Student: The target is the LtfC/p132/Gp6 beta-sandwich domain-containing protein from Nocardia.

Target sequence: MPIGWRAIRDDIELTRGDFIASRTHPGGALPPGTTAEIVWGTKPSPTTWTATVEGDTVSWLEQQAAVALIPAGTPFVMWIHYPNAETSSTDDYEWVRGVARR

Starting minibinder sequence: SNEYVKSFKGSPEQRKAVEKLGKAVEKGDPRKLVAPAFIAERKFSPEPFLSIAQHLLAFLKSLGKKSEDFKLMVRFVSRLIDETSAKVAALQ

Backbone model:
């Protein structure tokens, strides 16, 4: 894991179909209990797409009906949360920031 | 099922992947299938992975389920097969 994480600036391309995505963690296998999600700044409240984490892989699968609800230009943050046994909490990092593109 | 894994012809490592993907399908949650599938895709050359994905699709279709979750799994695996078939064709 690099020191002083900086969010990658990138947009998410959304089509009329399902959203299928994965990201490989560059540091190898993620600690057990690691979670991740994409949080869309939809109104009136945010929409969260929760990832599945396995090994070094963080993945999403959202069916086309859910994808259709995210307007072009909607901002998002892709979060990764590492467990922290010392605090009984998480270490939270913004992995990617951007907007929906259609 | 045990028959789905036993009917796959391949290396022990390939059969382990087949078993893992079958267990993911049996959980019934398409989101739990994605990471194992991509891990297998990265682990194997395109031709063995194509065989694994085709076997998984056959298993999915044999279950004959109509729920939106199962349809989503079928679409996901079908997409992997299409992309991997293109990679195999490019190697020829």
């Amino acid at each position: 894991m690099p020191i002083g994480w900086r969010a990658i600036r990138d947009d998410i391309e959304l089509t009329r179909g399902d959203f299928i995505a994965s990201r490989t963690h560059p540091g190898g296998a993620l600690p057990p209990g690691t979670t991740a999600e994409i949080v869309w700044g939809t109104k009136p409240s945010p929409t969260t797409w929760t990832a599945t984490v396995e090994g070094d892989t963080v993945s999403w699968l959202e069916q086309q009906a859910a994808v259709a609800l995210i307007p072009a230009g909607t901002p998002f943050v892709m979060w990764i949360h590492y467990p922290n046994a010392e605090t009984s909490s998480t270490d939270d990092y913004e992995w990617v920031r951007g907007v929906a593109r259609r | 099922s045990n028959e789905y894994v036993k009917s796959f012809k391949g290396s022990p490592e390939q059969r382990k992947a087949v078993e893992k993907l079958g267990k993911a399908v049996e959980k019934g949650d398409p989101r739990k299938l994605v990471a194992p599938a991509f891990i297998a895709e990265r682990k194997f050359s395109p031709e063995p992975f194509l065989s694994i994905a085709q076997h998984l699709l056959a298993f999915l279709k044999s279950l004959g389920k109509k729920s939106e979750d199962f349809k989503l799994m079928v679409r996901f695996v079908s997409r992997l097969i299409d992309e991997t078939s293109a990679k195999v064709a490019a190697l020829q």

Both the structures and the effects on binding are computed, not measured. What happens with leucine in place of the binder's Phe38?

Tutor: Phe38 rests against the target's Ile20 and Ser22. Computed binding goes up, so this mutant becomes the reference. Leu38 only grazes Ser22, and some hydrogen bonds and packing elsewhere disappear, so the contacts don't explain the gain.

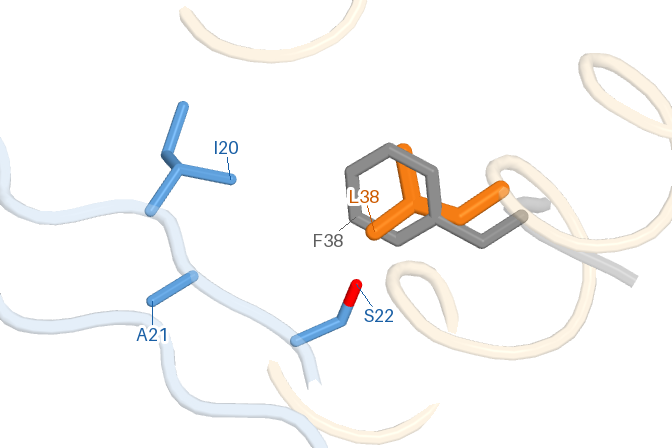
Leucine in place of Phe38 near target Ile20, Ala21 and Ser22, with the old side chain gray, the new one orange and target residues blue. The close-ups each come from a single predicted structure, whose polar contacts are dashed; some don't hold up in repeat predictions, and the text doesn't count them.

Student: Binder Arg31 hydrogen-bonds to the target's Leu61 backbone and pairs with its Glu62. What about lysine in place of Arg31?

Tutor: It comes out behind in the prediction. Lysine keeps the salt bridge and leans on Leu61, and its backbone bonds to target Thr52. Losing the hydrogen bond to Leu61 may be the cost here.

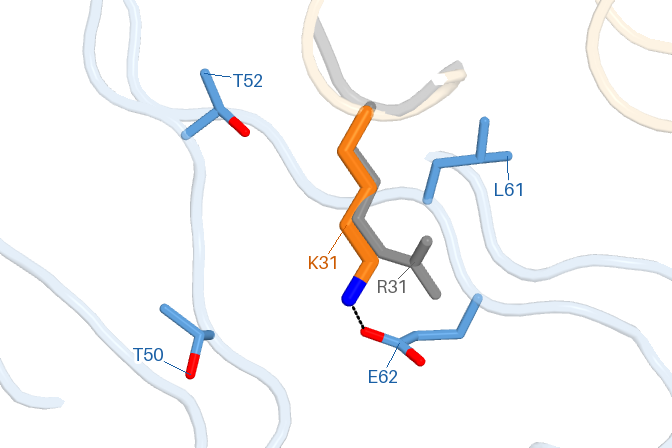
Lysine in place of Arg31, with target Thr50, Thr52, Leu61 and Glu62.

Student: And glutamate in place of the binder's Gln14?

Tutor: Gln14, in the second helix, has no lasting contact with the target. The replacement is expected to hurt. Glutamate makes none either, so the interface offers no explanation.

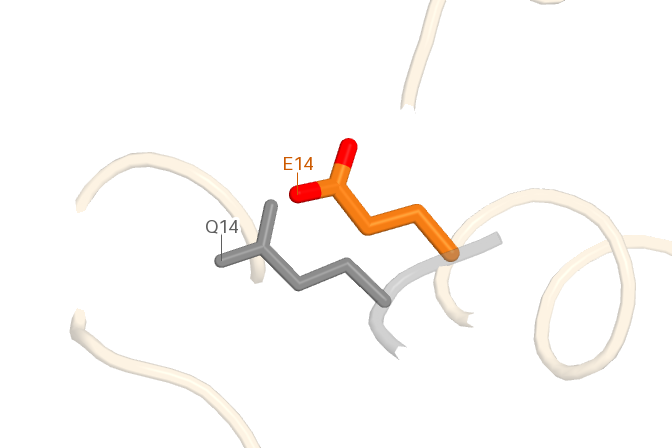
Glutamate in place of Gln14, with no target residue close enough to show.

Student: Suppose the binder has phenylalanine in place of Leu38, lysine in place of Ser62 and tyrosine in place of Phe76?

Tutor: Leu38 brushes target Ser22, Ser62 has no regular partner, and Phe76 lies on target Ile20. Computed binding drops sharply, and no reliable bound arrangement emerges. Phenylalanine at 38 was tolerated at the start, but the blame can't be apportioned.

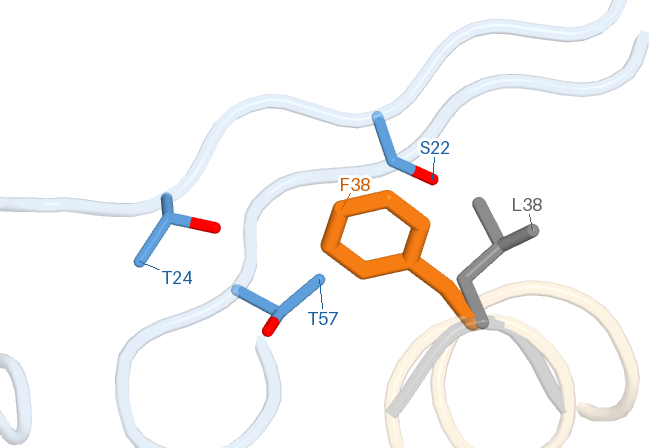
Phenylalanine in place of Leu38, with target Ser22, Thr24 and Thr57.

Student: Binder Val34 sits against the target's Ser59 and Leu61. How does alanine in place of Val34 fare?

Tutor: It underperforms in silico. Alanine reaches only Leu61, while binder Ala35 shifts from target Thr57 toward Thr52 and Ser59. A lone methyl group probably covers this strand too sparsely.

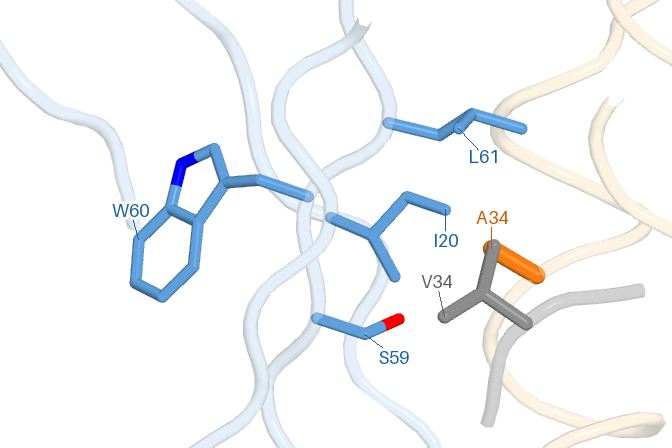
Alanine in place of Val34, with target Ile20, Ser59, Trp60 and Leu61.

Student: What about proline in place of the binder's Asp69?

Tutor: Asp69 makes no persistent target contact. The replacement is predicted to destabilize the complex severely, leaving the binder's placement uncertain. Proline lacks a backbone amide hydrogen and may distort the fifth helix, which carries the interface residues Leu72, Arg75, Phe76 and Arg79.

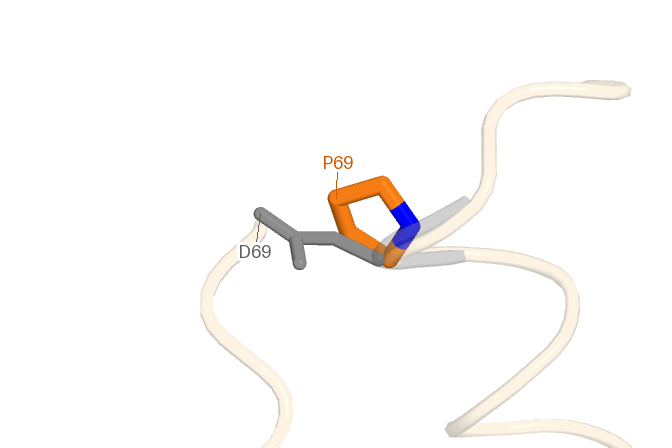
Proline in place of Asp69, with no target residue within drawing range.

Student: What does valine in place of Phe76 do, given that this binder ring lies on target Ile20?

Tutor: It is predicted to stabilize the complex and joins Leu38 in the reference. Val76 touches both Ile20 and Leu61 of the target. Binder Val34 and Leu38 now reach Ile20 too, and Leu38 meets target Ala21. The smaller side chain may let the helices settle onto this hydrophobic patch, outweighing lost salt bridges to target Glu54 and Asp56.

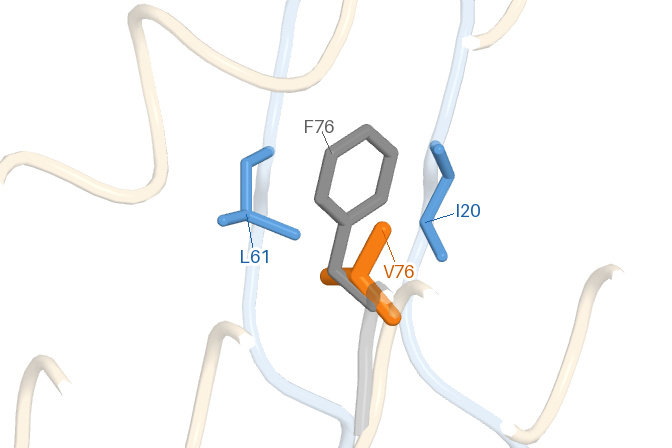
Valine in place of Phe76, with target Ile20 and Leu61.

Student: And asparagine in place of the binder's Ala35?

Tutor: Ala35 nestles against target Thr57. The mutant falls far behind in the prediction, without a dependable pose. There may be too little room for a larger, polar group.

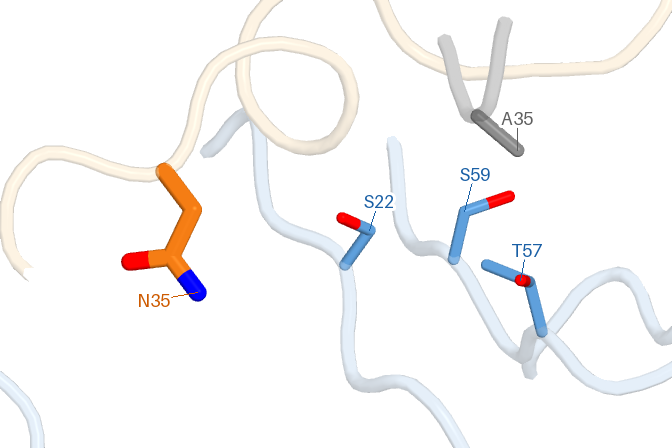
Asparagine in place of Ala35, overlaid on the reference pose with target Ser22, Thr57 and Ser59.

Student: What if the binder takes arginine in place of Lys32, leucine in place of Val34 and lysine in place of Arg75?

Tutor: Lys32 skims the target's Thr52 and Glu54, Val34 contacts its Ile20, Ser59 and Leu61, and Arg75 pairs with its Asp18 and hydrogen-bonds to its Gln63. Together the replacements are expected to hurt badly. Arg32 only skims Glu54, Leu34 loses Leu61, and Lys75 keeps Asp18 but loses Gln63. Binder Leu38 also leaves target Ile20 and Ala21. Looser hydrophobic packing may contribute, though no replacement is isolated here.

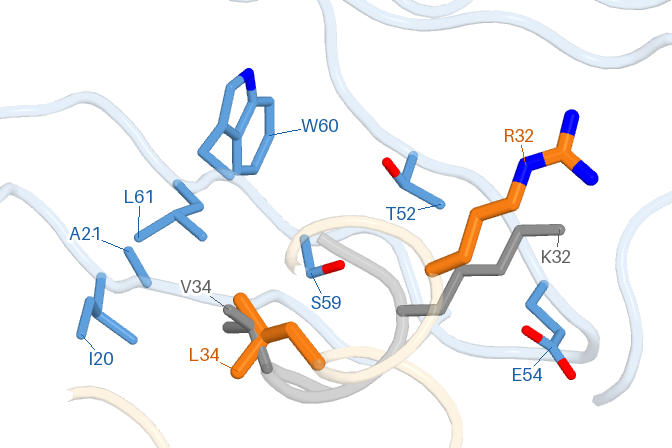
Leucine in place of Val34 and arginine in place of Lys32, with target Ile20, Ala21, Thr52, Glu54 and Ser59 through Leu61.

Student: How about proline in place of Ala35, the binder residue against target Thr57?

Tutor: Computed binding goes down steeply, and the docking is unresolved. Proline could disturb the third helix, and like asparagine it may crowd a spot suited to alanine.

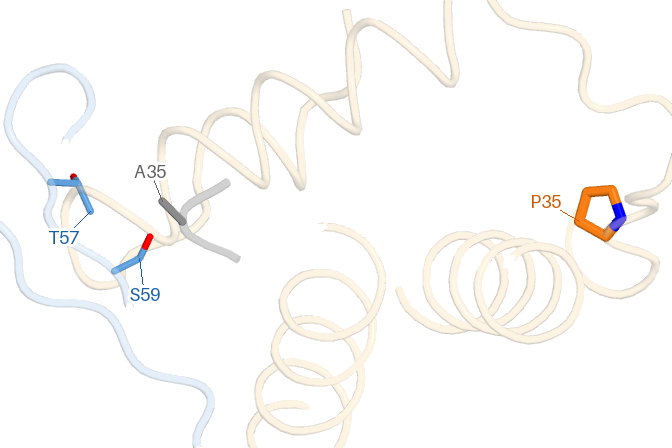
Proline in place of Ala35, overlaid on the reference pose with target Thr57 and Ser59.

Student: Binder Leu72 presses on the target's Leu61 and Gln63. What about lysine in place of Leu72?

Tutor: That is predicted to destabilize the complex. Lysine loses Leu61 and hardly reaches Gln63. A flexible, charged side chain is probably a poor cover for this nonpolar surface.

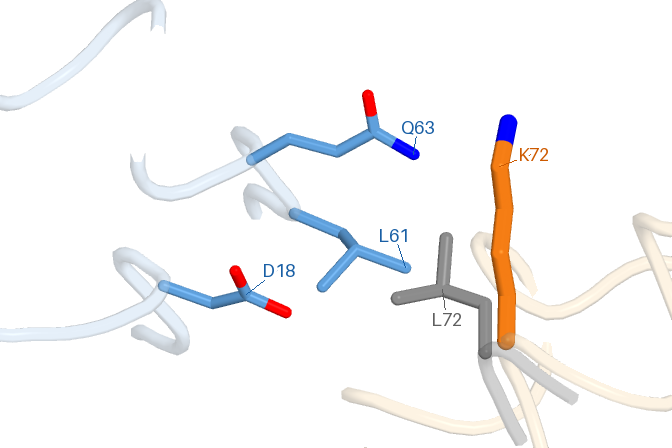
Lysine in place of Leu72, with target Asp18, Leu61 and Gln63.

Student: And lysine in place of the binder's Arg75, by itself?

Tutor: Arg75 links the target's Asp18 and Gln63. The mutant underperforms greatly in silico, with no trustworthy pose. Positive charge alone seems insufficient, perhaps because arginine's broad guanidinium group can serve both partners.

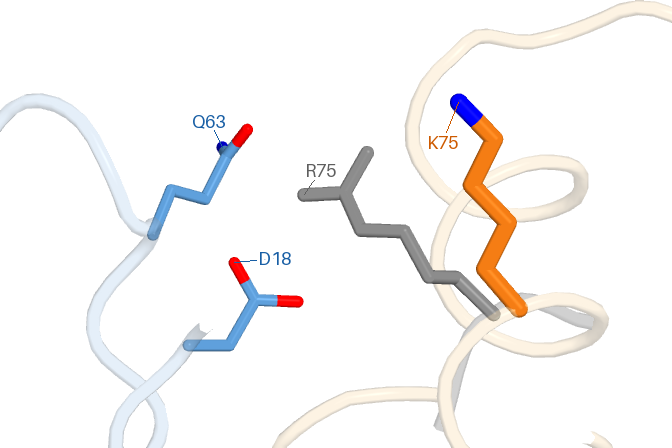
Lysine in place of Arg75, overlaid on the reference pose with target Asp18 and Gln63.

Student: What about valine in place of Leu38, threonine in place of Ile39 and lysine in place of Arg79 on the binder?

Tutor: Leu38 covers target Ile20, Ala21 and Ser22, and Ile39 grazes target Thr57. Arg79 lies on Ile20 and hydrogen-bonds to the target's Asp18 backbone. The combination comes out behind in the prediction. All the new residues touch only lightly: Val38 at Ser22, Thr39 at Thr57, Lys79 at Asp18 and Ile20. Shorter side chains plausibly leave Ile20 less covered, but their separate effects are unknown.

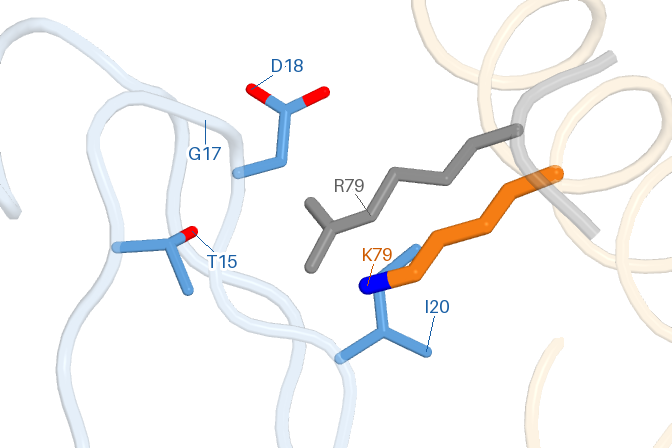
Lysine in place of Arg79, with target Thr15, Gly17, Asp18 and Ile20.

Student: Binder Pro30 rests on target Leu61. What happens with tryptophan in place of Pro30?

Tutor: It is expected to hurt considerably, and the binder finds no convincing position. The large indole may not fit, or proline may be needed to shape the start of the third helix.

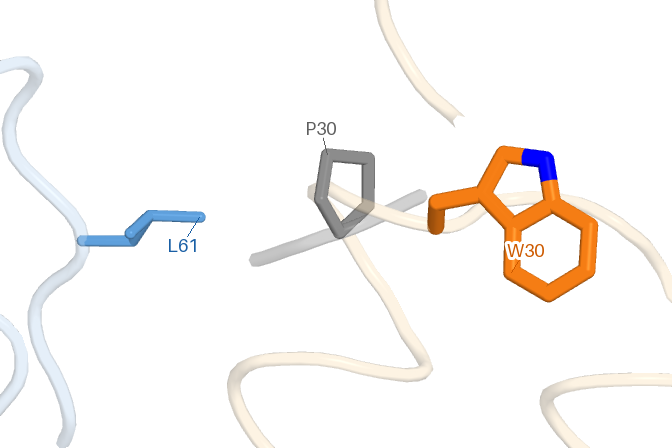
Tryptophan in place of Pro30, with target Leu61.

Student: And glutamate in place of Arg75, the binder's link to target Asp18 and Gln63?

Tutor: Computed binding falls a long way. Glutamate puts a negative charge beside Asp18, likely turning attraction into repulsion.

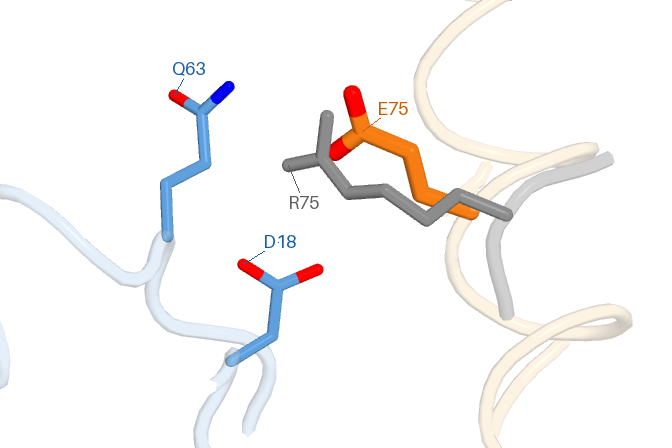
Glutamate in place of Arg75, with target Asp18 and Gln63.

Student: How does serine in place of the binder's Lys27 fare?

Tutor: Lys27 forms a salt bridge with target Glu54. Predicted binding is essentially unchanged, and the reference stays. Serine has no stable partner, suggesting that this bridge contributes little, as is common for ion pairs exposed to water.

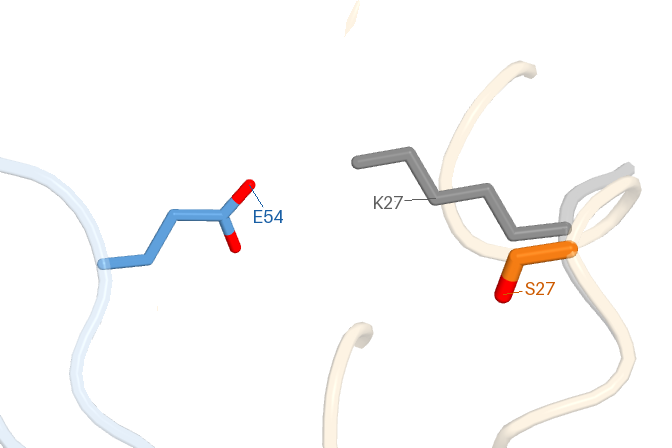
Serine in place of Lys27, with target Glu54.

Student: Suppose the binder has glutamate in place of Pro30, alanine in place of Val34 and glutamine in place of Ile39?

Tutor: On the target, Pro30 touches Leu61, Val34 touches Ile20, Ser59 and Leu61, and Ile39 skims Thr57. The set is predicted to destabilize the complex greatly, and no clear pose remains. Every replacement removes nonpolar surface, which may be the cause. Only Ala34 has appeared alone, with a milder loss on an earlier reference.

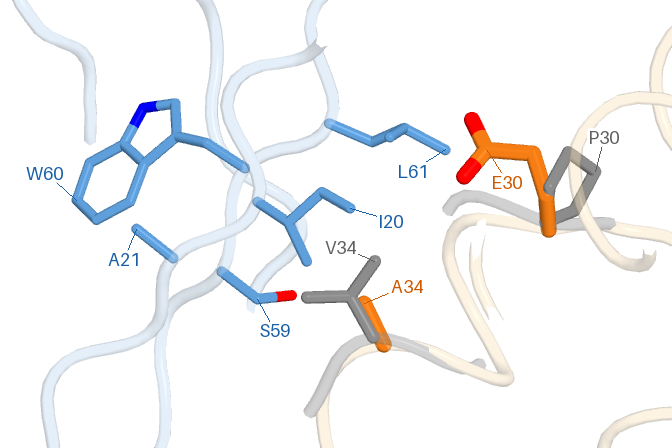
Alanine in place of Val34 and glutamate in place of Pro30, overlaid on the reference pose with target Ile20, Ala21 and Ser59 through Leu61.

Student: What about phenylalanine in place of Tyr4, lysine in place of Arg31 and leucine in place of Pro36 on the binder?

Tutor: Tyr4 and Pro36 have no regular target contact, and Arg31 now just leans on target Leu61. This mutant outperforms the reference by a wide margin in silico and replaces it.

Phe4 stays clear of the target, Lys31 keeps Leu61 and pairs with target Glu62, and Leu36 lies against target Glu54. Binder Lys32 and Ile39 also engage Glu54, and Ala35 meets target Thr52, while Pro30 and Val34 give up some packing. Removing a proline may let the third helix sit better. Still, no replacement can take sole credit, and Lys31 alone was unfavorable earlier.

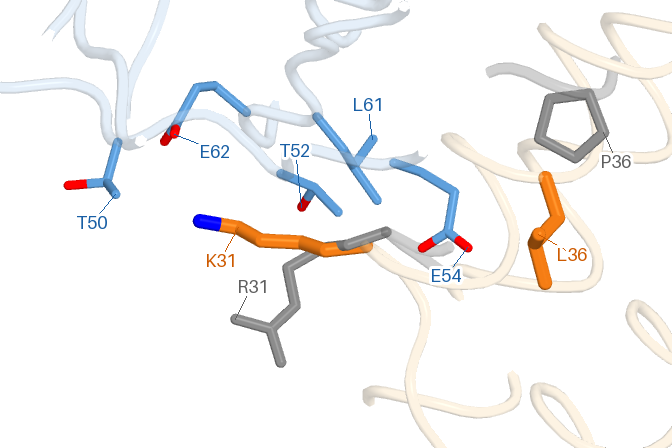
Lysine in place of Arg31 and leucine in place of Pro36, with target Thr50, Thr52, Glu54, Leu61 and Glu62.

Student: And tryptophan in place of Leu72, the binder residue on target Leu61 and Gln63?

Tutor: Computed binding holds about level, so leucine stays. Tryptophan keeps both contacts, touches target Glu62 and hydrogen-bonds to target Asp18, with no evident net benefit. The position seems to accept bulk provided Leu61 stays covered.

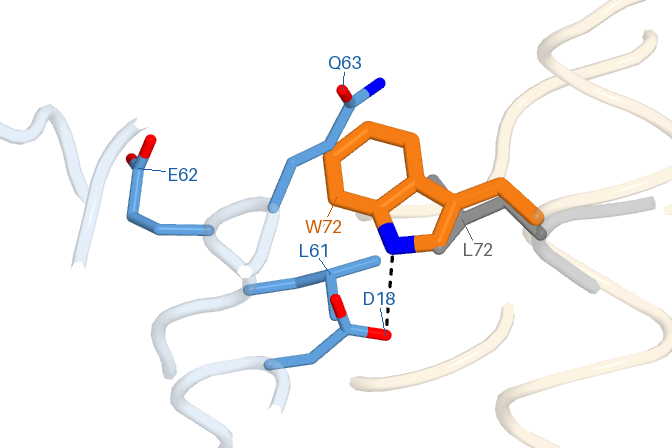
Tryptophan in place of Leu72, with target Asp18, Leu61, Glu62 and Gln63.

Student: Which design is best overall, and what does this target want?

Tutor: The best carries Phe4, Lys31, Leu36, Leu38 and Val76. It comes out far ahead of the start in the prediction, with a confidently modelled interface.

Final sequence: SNEFVKSFKGSPEQRKAVEKLGKAVEKGDPKKLVALALIAERKFSPEPFLSIAQHLLAFLKSLGKKSEDFKLMVRVVSRLIDETSAKVAALQ

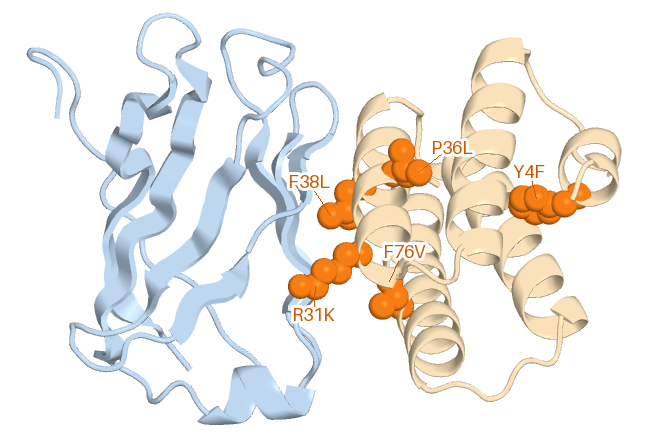
The final complex, with the target pale blue, the binder pale orange and side chains that differ from the start as orange spheres.

The predictions favor nonpolar cover for the target's Ile20 and Leu61, supplied by the binder's third and fifth helices: valine at 34 and 76, leucine at 38, and leucine or tryptophan at 72. They also favor keeping Pro30 and a small alanine at 35.

Around this patch, the preferred design meets the target's acids with positive side chains. Arg75 at Asp18 has the clearest support, with Arg79 bonding to that residue's backbone. Lys31 pairs with Glu62, Arg42 with Asp56, and Lys32 with Glu54, which Leu36 and Ile39 also contact, though their individual contributions remain uncertain.

The predictions argue against aromatic rings at binder positions 30, 38 and 76, lysine at 72, lysine or glutamate at 75, alanine at 34, asparagine at 35, and new prolines at 35 or 69.